# Mutating a minibinder against the FAS1 domain of Arabidopsis fasciclin-like arabinogalactan protein 18

Target sequence: VKDFIHTLLHYGGYNEMADILVNLTSLATEMGRLVSEGYVLTVLAPNDEAMGKLTTDQLSEPGAPEQIMYYHIIPEYQTEESMYNSVRRFGKVKYETLRFPHKVGAKEADGSVKFGSGDRSAYLFDPDIYTDGRISVQGIDGVL

Starting binder: SEEERVEEQIRIAADMVREVREAYRTASPENQEKYRKFFSLFARVIIALREGKITAAEGRAQIERLKRELAQ

Folding the sequences together gives this model.
């Protein structure tokens, strides 16, 4: 867990996401517990431009940072290639998230994977920022 | 029309994203970082075109520049 947060801090453009992960000790503990129990995770990390579109009120609501993060964590190990192959093969794919019962939809768009729909959509933008076989981090250009 | 020209440039950039994905798949570890960065660079042009932030002519120029840089 700490390894991918360190990677986000040094990658550039993901400082808001990294800060949320550093400051949400309950989420970091939950992710660490899941990984220690053998679970795998994919984090769809919004870039700073996308995070900047959220208002202070949206982030200040009780539990809002945690709810936002849970939408962006998939309890599967997915890389850019695996997600792209899935959407090419099946057309549309729905991934579970840690915000039960919310799922995130995915489809092929413009050579990449597009998550969500309408105003809450995001392209996979920075592929495979971090991958270690247990946690995968994929940079996206919007908040789901 | 400008809309048609924009869609053509998006199609060209999307093809480059697909090519970069294929190159990434077979690249040595030292080259994978290069292809990851170009994936993002072409994606940025696509997003700017779809959002109307650049013209088709500007998109074409950016795509051509990125192709030259990738070939280096």
């Amino acid at each position: 867990v700490k390894d991918f947060i360190h990677t986000l801090l040094h990658y550039g453009g993901y400082n808001e996401m990294a800060d949320i992960l550093v400051n949400l000790t309950s989420l970091a503990t939950e992710m660490g517990r899941l990984v220690s129990e053998g679970y795998v995770l994919t984090v769809l990390a919004p870039n700073d431009e996308a995070m900047g579109k959220l208002t202070t009120d949206q982030l200040s609501e009780p539990g809002a940072p945690e709810q936002i993060m849970y939408y962006h964590i998939i309890p599967e190990y997915q890389t850019e290639e695996s997600m792209y192959n899935s959407v090419r093969r099946f057309g549309k794919v729905k991934y579970e998230t840690l915000r039960f019962p919310h799922k995130v939809g995915a489809k092929e768009a413009d050579g990449s994977v597009k998550f969500g729909s309408g105003d809450r959509s995001a392209y996979l933008f920075d592929p495979d920022i971090y991958t270690d076989g247990r946690i995968s981090v994929q940079g996206i250009d919007g908040v789901l | 029309s400008e809309e048609e020209r924009v869609e053509e440039q998006i199609r060209i950039a999307a093809d480059m994203v697909r090519e970069v994905r294929e190159a990434y798949r077979t690249a040595s570890p030292e080259n994978q970082e290069k292809y990851r960065k170009f994936f993002s660079l072409f994606a940025r042009v696509i997003i700017a075109l779809r959002e109307g932030k650049i013209t088709a002519a500007e998109g074409r120029a950016q795509i051509e520049r990125l192709k030259r840089e990738l070939a280096q």

All complexes here were modeled, and every binding outcome is a prediction drawn from those models, not a measurement.

## Y24R and I47V

The variant combining Y24R and I47V ranked better than the starting binder and became the template. On the binder's first helix, Y24 had hydrogen-bonded to target D128, and arginine turned that into a salt bridge. On the second helix, the smaller V47 still rested against target Y123 and F125 but no longer reached D141. Binder R44 also gained a salt bridge to target D126, while binder E51 came close to the like-charged target D141. The new charge pairs plausibly drove the gain, though the mutations were not separated.

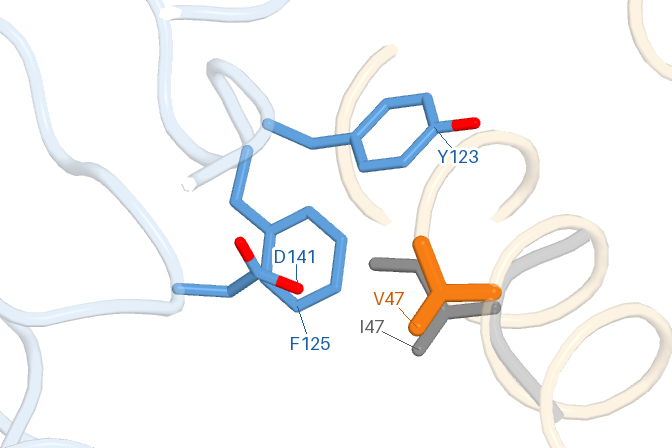
I47V beside target Y123, F125 and D141, with the old side chain in gray, the new one in orange and target residues in blue. Here and below, any dashes link polar atoms that lie close in one sampled model; some don't hold up in repeat predictions, and the text doesn't count them.

## R50V

The predicted effect of R50V was negative, so the template stayed. R50, on the second helix, had formed a salt bridge with target D110. Valine, short and uncharged, only grazed D110 and Y123. Binder R24 and R36 settled against target D128, but this apparently did not make up for the lost pair.

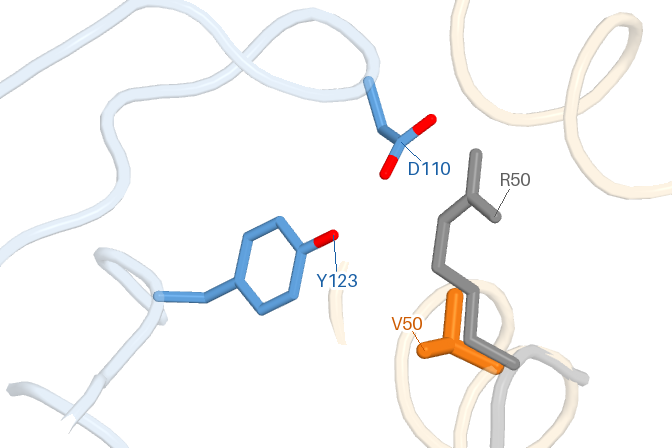
R50V with target D110 and Y123.

## S40D

S40D came out behind in the prediction and was dropped. The second-helix serine had hydrogen-bonded to target D126 and the backbone of F125. Aspartate lost both bonds and pressed a negative charge against D126, whose salt bridge with binder R44 also disappeared. Repulsion between the carboxylates is the likely explanation.

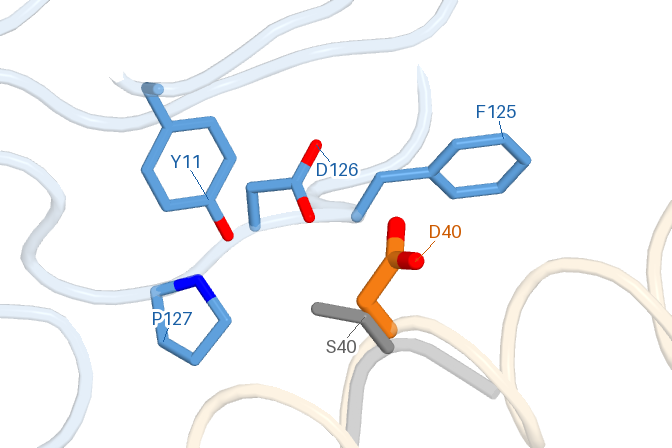
S40D with target Y11, F125, D126 and P127.

## R50L

R50L ranked far worse than the template. Leucine could not replace the arginine's salt bridge to target D110, and the model found no reliable placement for the binder. Together with the valine result, this suggested that a hydrophobic side chain was a poor substitute for the charge.

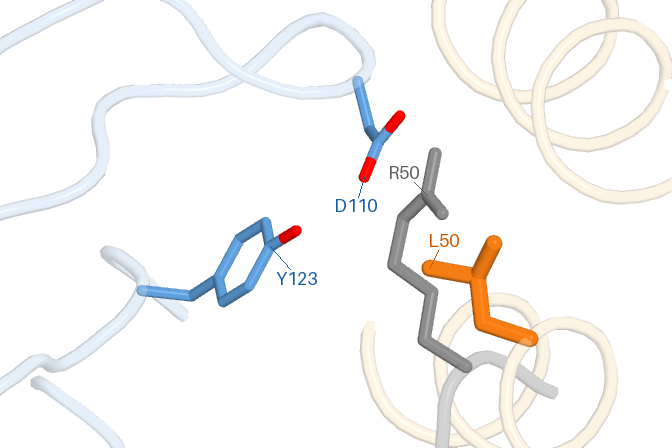
R50L laid onto the template's pose, with target D110 and Y123.

## I10R and A14Y

Pairing I10R with A14Y was computed to be strongly unfavorable. Both original residues, a turn apart on the first helix, had leaned against target D110. The variant's binding mode was too uncertain to yield contacts. Tyrosine may have been too large for a space that suited alanine, but the arginine could also have been responsible.

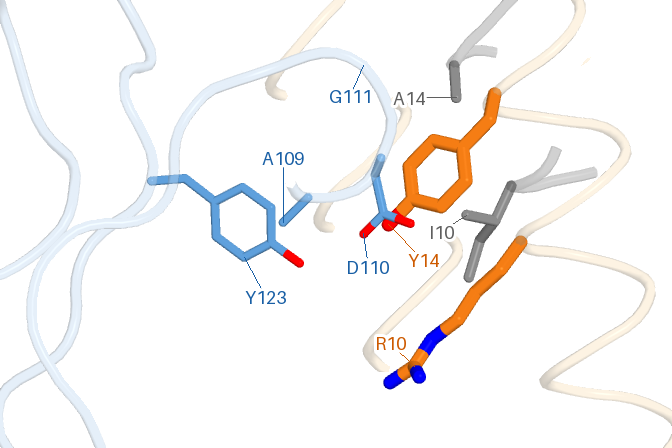
I10R and A14Y placed on the template's pose, near target A109, D110, G111 and Y123.

## A14T and F39R

With A14T and F39R, the design fell far behind in the prediction. T14 still touched target D110, although binder I10 no longer did. On the second helix, R39 kept the phenylalanine's contacts with target E80 and P127, adding a salt bridge to E80 and hydrogen bonds to S112 and the L124 backbone. Elsewhere, like charges drew together: binder R18 with target R88, and binder E51 with target E49.

The contacts did not clearly explain so large a drop. Confining a charged group in an interface costs it its water, which new bonds may not repay, but the threonine could not be ruled out.

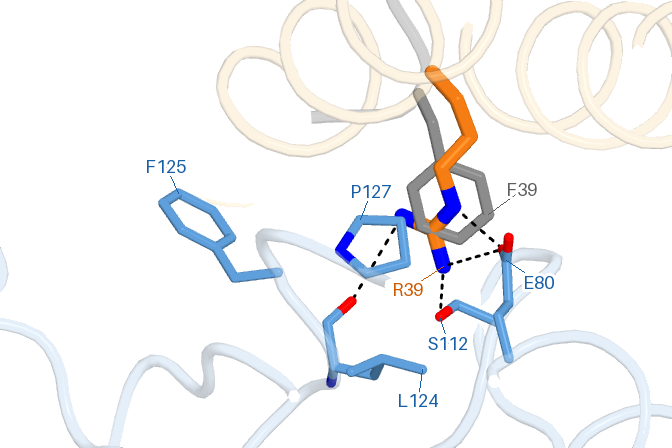
F39R among target E80, S112, L124, F125 and P127.

## R18L and S40W

R18L together with S40W was expected to hurt badly. First-helix R18 had paired with target E108 and lain against G111, while S40 had hydrogen-bonded to target F125 and D126. No dependable complex emerged for the variant. Leucine removed a charge and tryptophan put a large ring in place of a small hydroxyl, so either might have upset the fit.

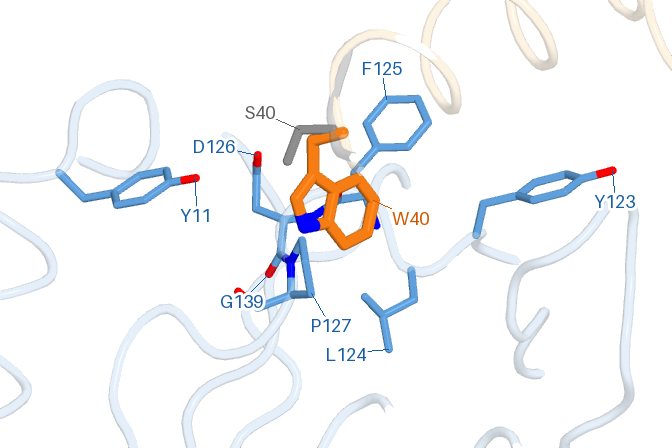
S40W overlaid on the template's pose, with target residues including Y11, F125, D126 and P127.

## K53A

K53A made no real difference to the ranking and was not kept. The binder's K53, in a loop after the second helix, had formed a salt bridge with target E49, whereas alanine made no lasting contact. That bridge evidently contributed little, as is common for flexible pairs exposed to water.

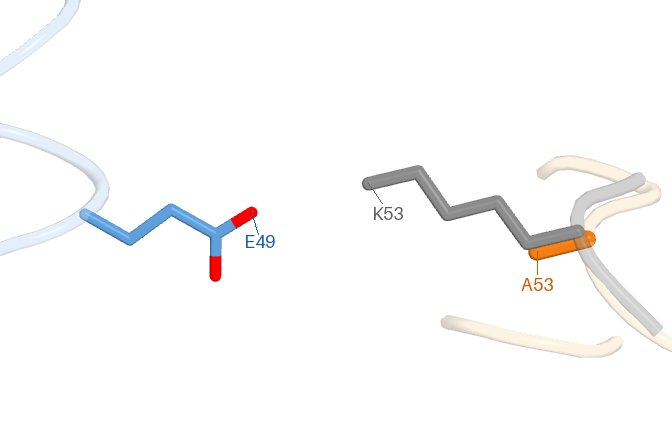
Binder mutation K53A with target E49.

## R36K

R36K was computed to be favorable and joined Y24R and I47V in the template. The arginine, early in the second helix, had rested against target P127. Lysine kept that contact and added a hydrogen bond to the backbone of D128, and binder F39 gained contact with target L124. Since the charge was unchanged, the benefit probably came from the slimmer side chain fitting this loop better.

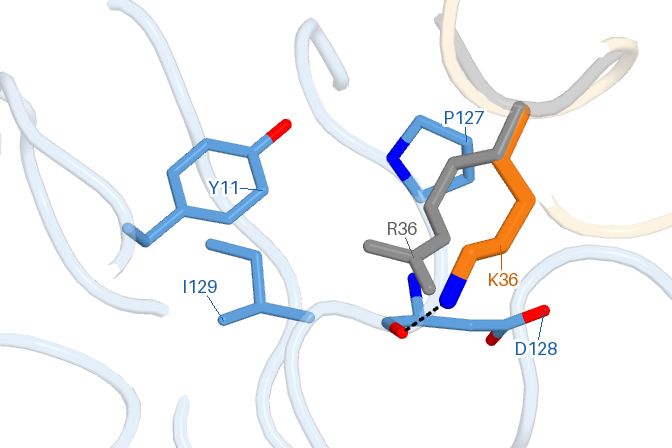
R36K beside target Y11, P127, D128 and I129.

## R24M

R24M ranked worse, leaving the template as it was. Methionine gave up the salt bridge to target D128 and found no stable contact in its place. This single mutation supported the idea that the arginine's charge mattered, since a long, flexible side chain alone was not enough.

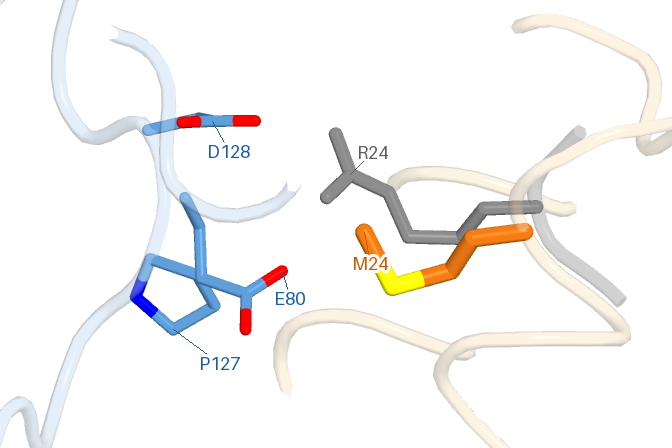
R24M with target E80, P127 and D128.

## F39M and V47R

The predicted effect of F39M plus V47R was positive, and both entered the template. M39 held on to target E80 and P127 but gave up the phenylalanine's contacts with S112 and L124. V47 had touched only target Y123 and F125. R47 stayed against F125 and reached an acidic patch, forming salt bridges with target E49 and D141 and a hydrogen bond to the D141 backbone, despite the nearby positive charge of target K53.

Binder R50 also gained contact and a hydrogen bond with target Y123. Binder V17 lost touch with target G111, and binder S40 lost its bond to the target F125 backbone. R47 looked the likelier source of the gain, as arginine can lay its stem along a ring while its tip pairs with acids, but this variant did not isolate it.

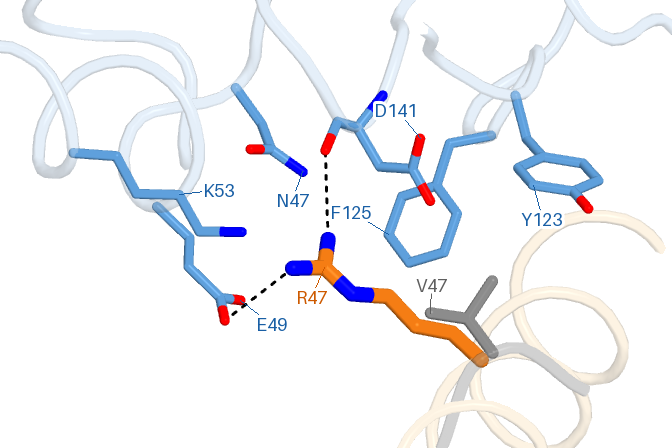
V47R among target N47, E49, K53, Y123, F125 and D141.

## R21Q and R44M

The R21Q and R44M variant ranked much worse. First-helix R21 had lain against target E80 and Y84, with a salt bridge to E80 and a hydrogen bond to the G111 backbone. Glutamine merely brushed E80. On the second helix, M44 kept contact with target F125 but lost the bridge to D126.

Binder R18 left target E108 and took over several of R21's interactions, while binder R47 lost its bridge to target E49. That shift suggested the pocket around E80 favored a positive charge, although the penalty belonged to both mutations together.

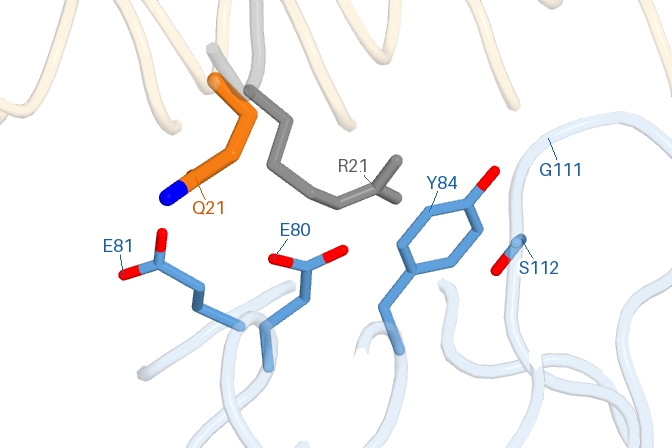
R21Q with target E80, E81, Y84, G111 and S112.

## M39I and R44K

M39I with R44K came out behind the template in the prediction. The branched I39 touched target P127 but no longer E80. K44, though still positive, did not reproduce the salt bridge to target D126 and hardly met F125. Binder S40 regained its bond to the F125 backbone, but the thinner contact at both mutated positions may have outweighed that.

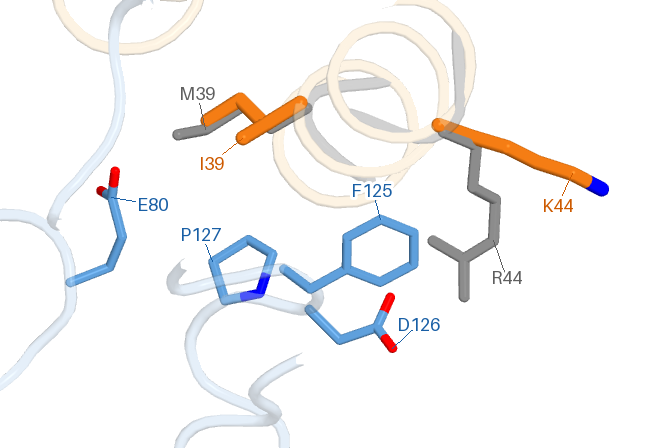
M39I and R44K beside target E80, F125, D126 and P127.

## A14Y and R47D

Combining A14Y and R47D was computed to be highly unfavorable. A14 had sat against target D110, and R47 had bridged target E49 and D141. The model could not settle on a placement for this variant. Aspartate would have faced two like charges, and Y14 had already appeared in another variant with an uncertain pose, so both were plausible causes.

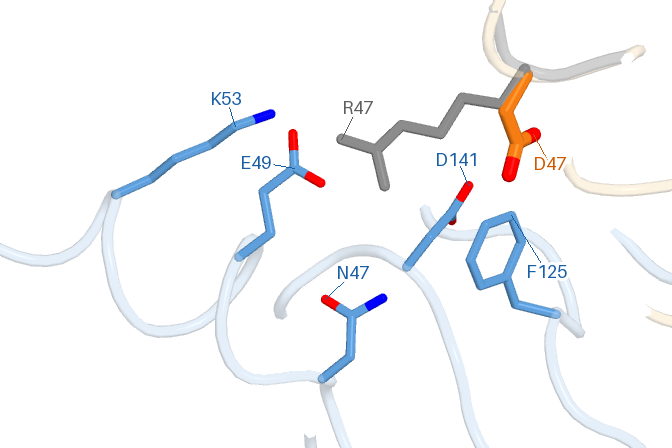
R47D laid onto the template's pose, with target N47, E49, K53, F125 and D141.

## E19K and R47I

E19K and R47I together ranked far worse. First-helix position 19 made no persistent target contact as either residue. Restoring the original isoleucine at 47 gave hydrophobic contact with target Y123 and F125 but removed the bridges to E49 and D141. Binder R50 also lost its hold on target Y123, and binder R18 its hydrogen bond to target Y84. This pointed toward R47 as valuable, though an indirect effect of E19K remained possible.

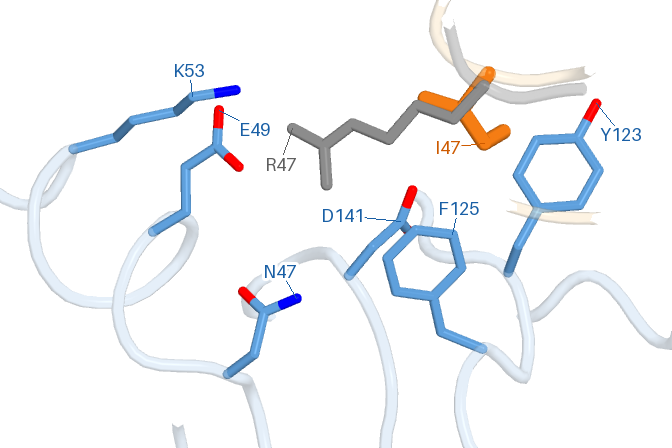
R47I with target N47, E49, K53, Y123, F125 and D141.

## M39F and R44Q

The predicted effect of M39F with R44Q was about neutral, and the template was retained. F39 touched target L124 as well as E80 and P127. Q44 stayed against target F125 without the D126 salt bridge. Binder V17 and S40 recovered their contacts with target G111 and the F125 backbone, while binder R18 lost its bond to target Y84. The R44 bridge thus seemed dispensable here, unless the phenylalanine compensated for it.

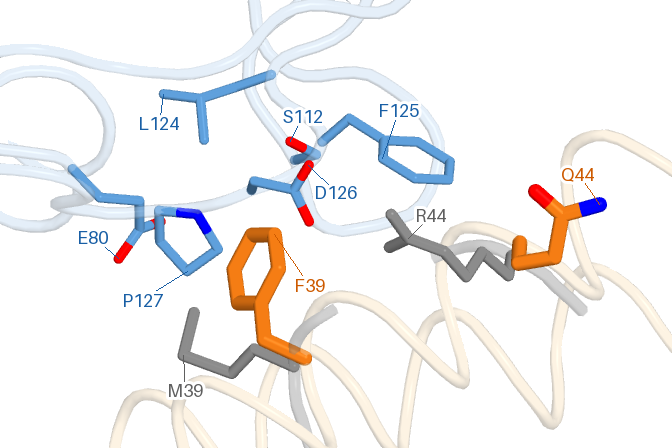
M39F and R44Q among target E80, S112, L124, F125, D126 and P127.

## V17K and R18G

V17K plus R18G was expected to hurt, and neither was adopted. Like the valine before it, first-helix K17 made only glancing contact around target G111. Glycine erased R18's salt bridge to target E108, hydrogen bond to Y84 and contact with G111, while binder M39 slipped off target P127. Those losses, along with glycine's tendency to loosen helices, probably outweighed any relief from moving a positive charge away from target R88.

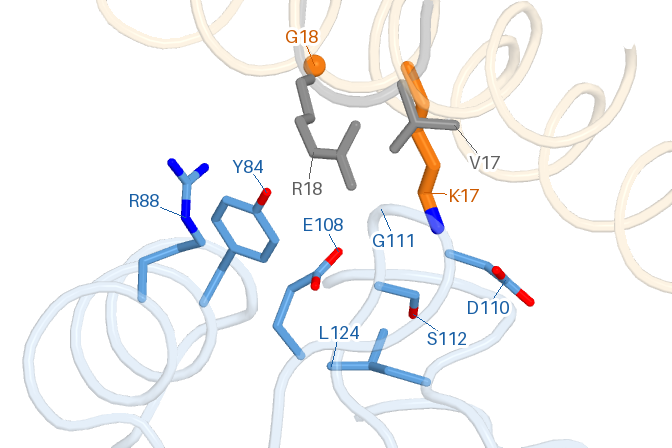
V17K and R18G near target Y84, R88, E108, G111 and S112.

## I46L and R50H

I46L with R50H landed far behind in the prediction. Second-helix L46 touched target D110, as isoleucine had. H50 hydrogen-bonded to D110 but lost the arginine's salt bridge and its interactions with target Y123. Binder I10 also came away from D110, binder R18 lost its bond to target Y84, and binder R47 its bridge to target E49. Histidine is shorter and mostly neutral, so the result fit the earlier R50 substitutions, although I46L may have contributed.

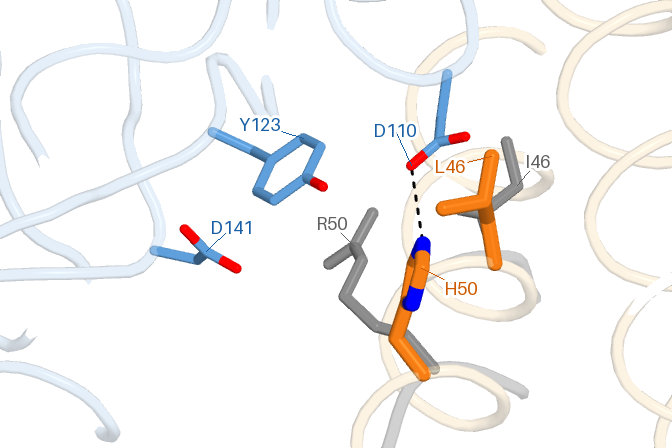
I46L and R50H with target D110, Y123 and D141.

## The best design and what this target favors

The best design was the template formed by adding F39M and V47R. It differed from the start by Y24R, R36K, F39M and I47R, ranked far better, and had a confidently predicted interface.

Final binder: SEEERVEEQIRIAADMVREVREARRTASPENQEKYKKFMSLFARVIRALREGKITAAEGRAQIERLKRELAQ

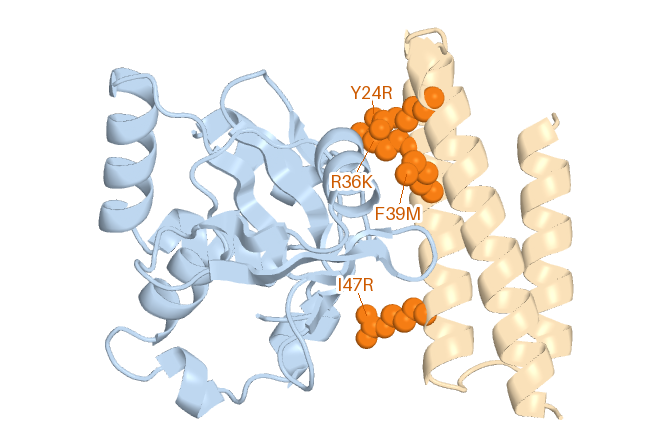
The final complex, with the target in pale blue, the binder in pale orange and side chains that differ from the start as orange spheres.

The predictions favor long, positive binder side chains facing the target's acidic residues. Single mutations supported R50 against target D110, R24 against D128, and lysine over arginine at 36, beside P127 and the D128 backbone. Evidence from paired mutations also favored R47 at target E49 and D141, R21 at E80, and R18 at E108. Not every salt bridge mattered: binder K53 could be replaced without a predicted cost, as could R44 when position 39 was phenylalanine.

Between those charges, the predictions favor keeping alanine at binder position 14 against target D110, serine at 40 beside D126, and methionine or phenylalanine at 39 against E80 and P127. They argue against an acid at 40 and uncharged replacements at 24 or 50. More tentatively, they also argue against an acid at 47, arginine at 39, and bulky rings at 14 or 40.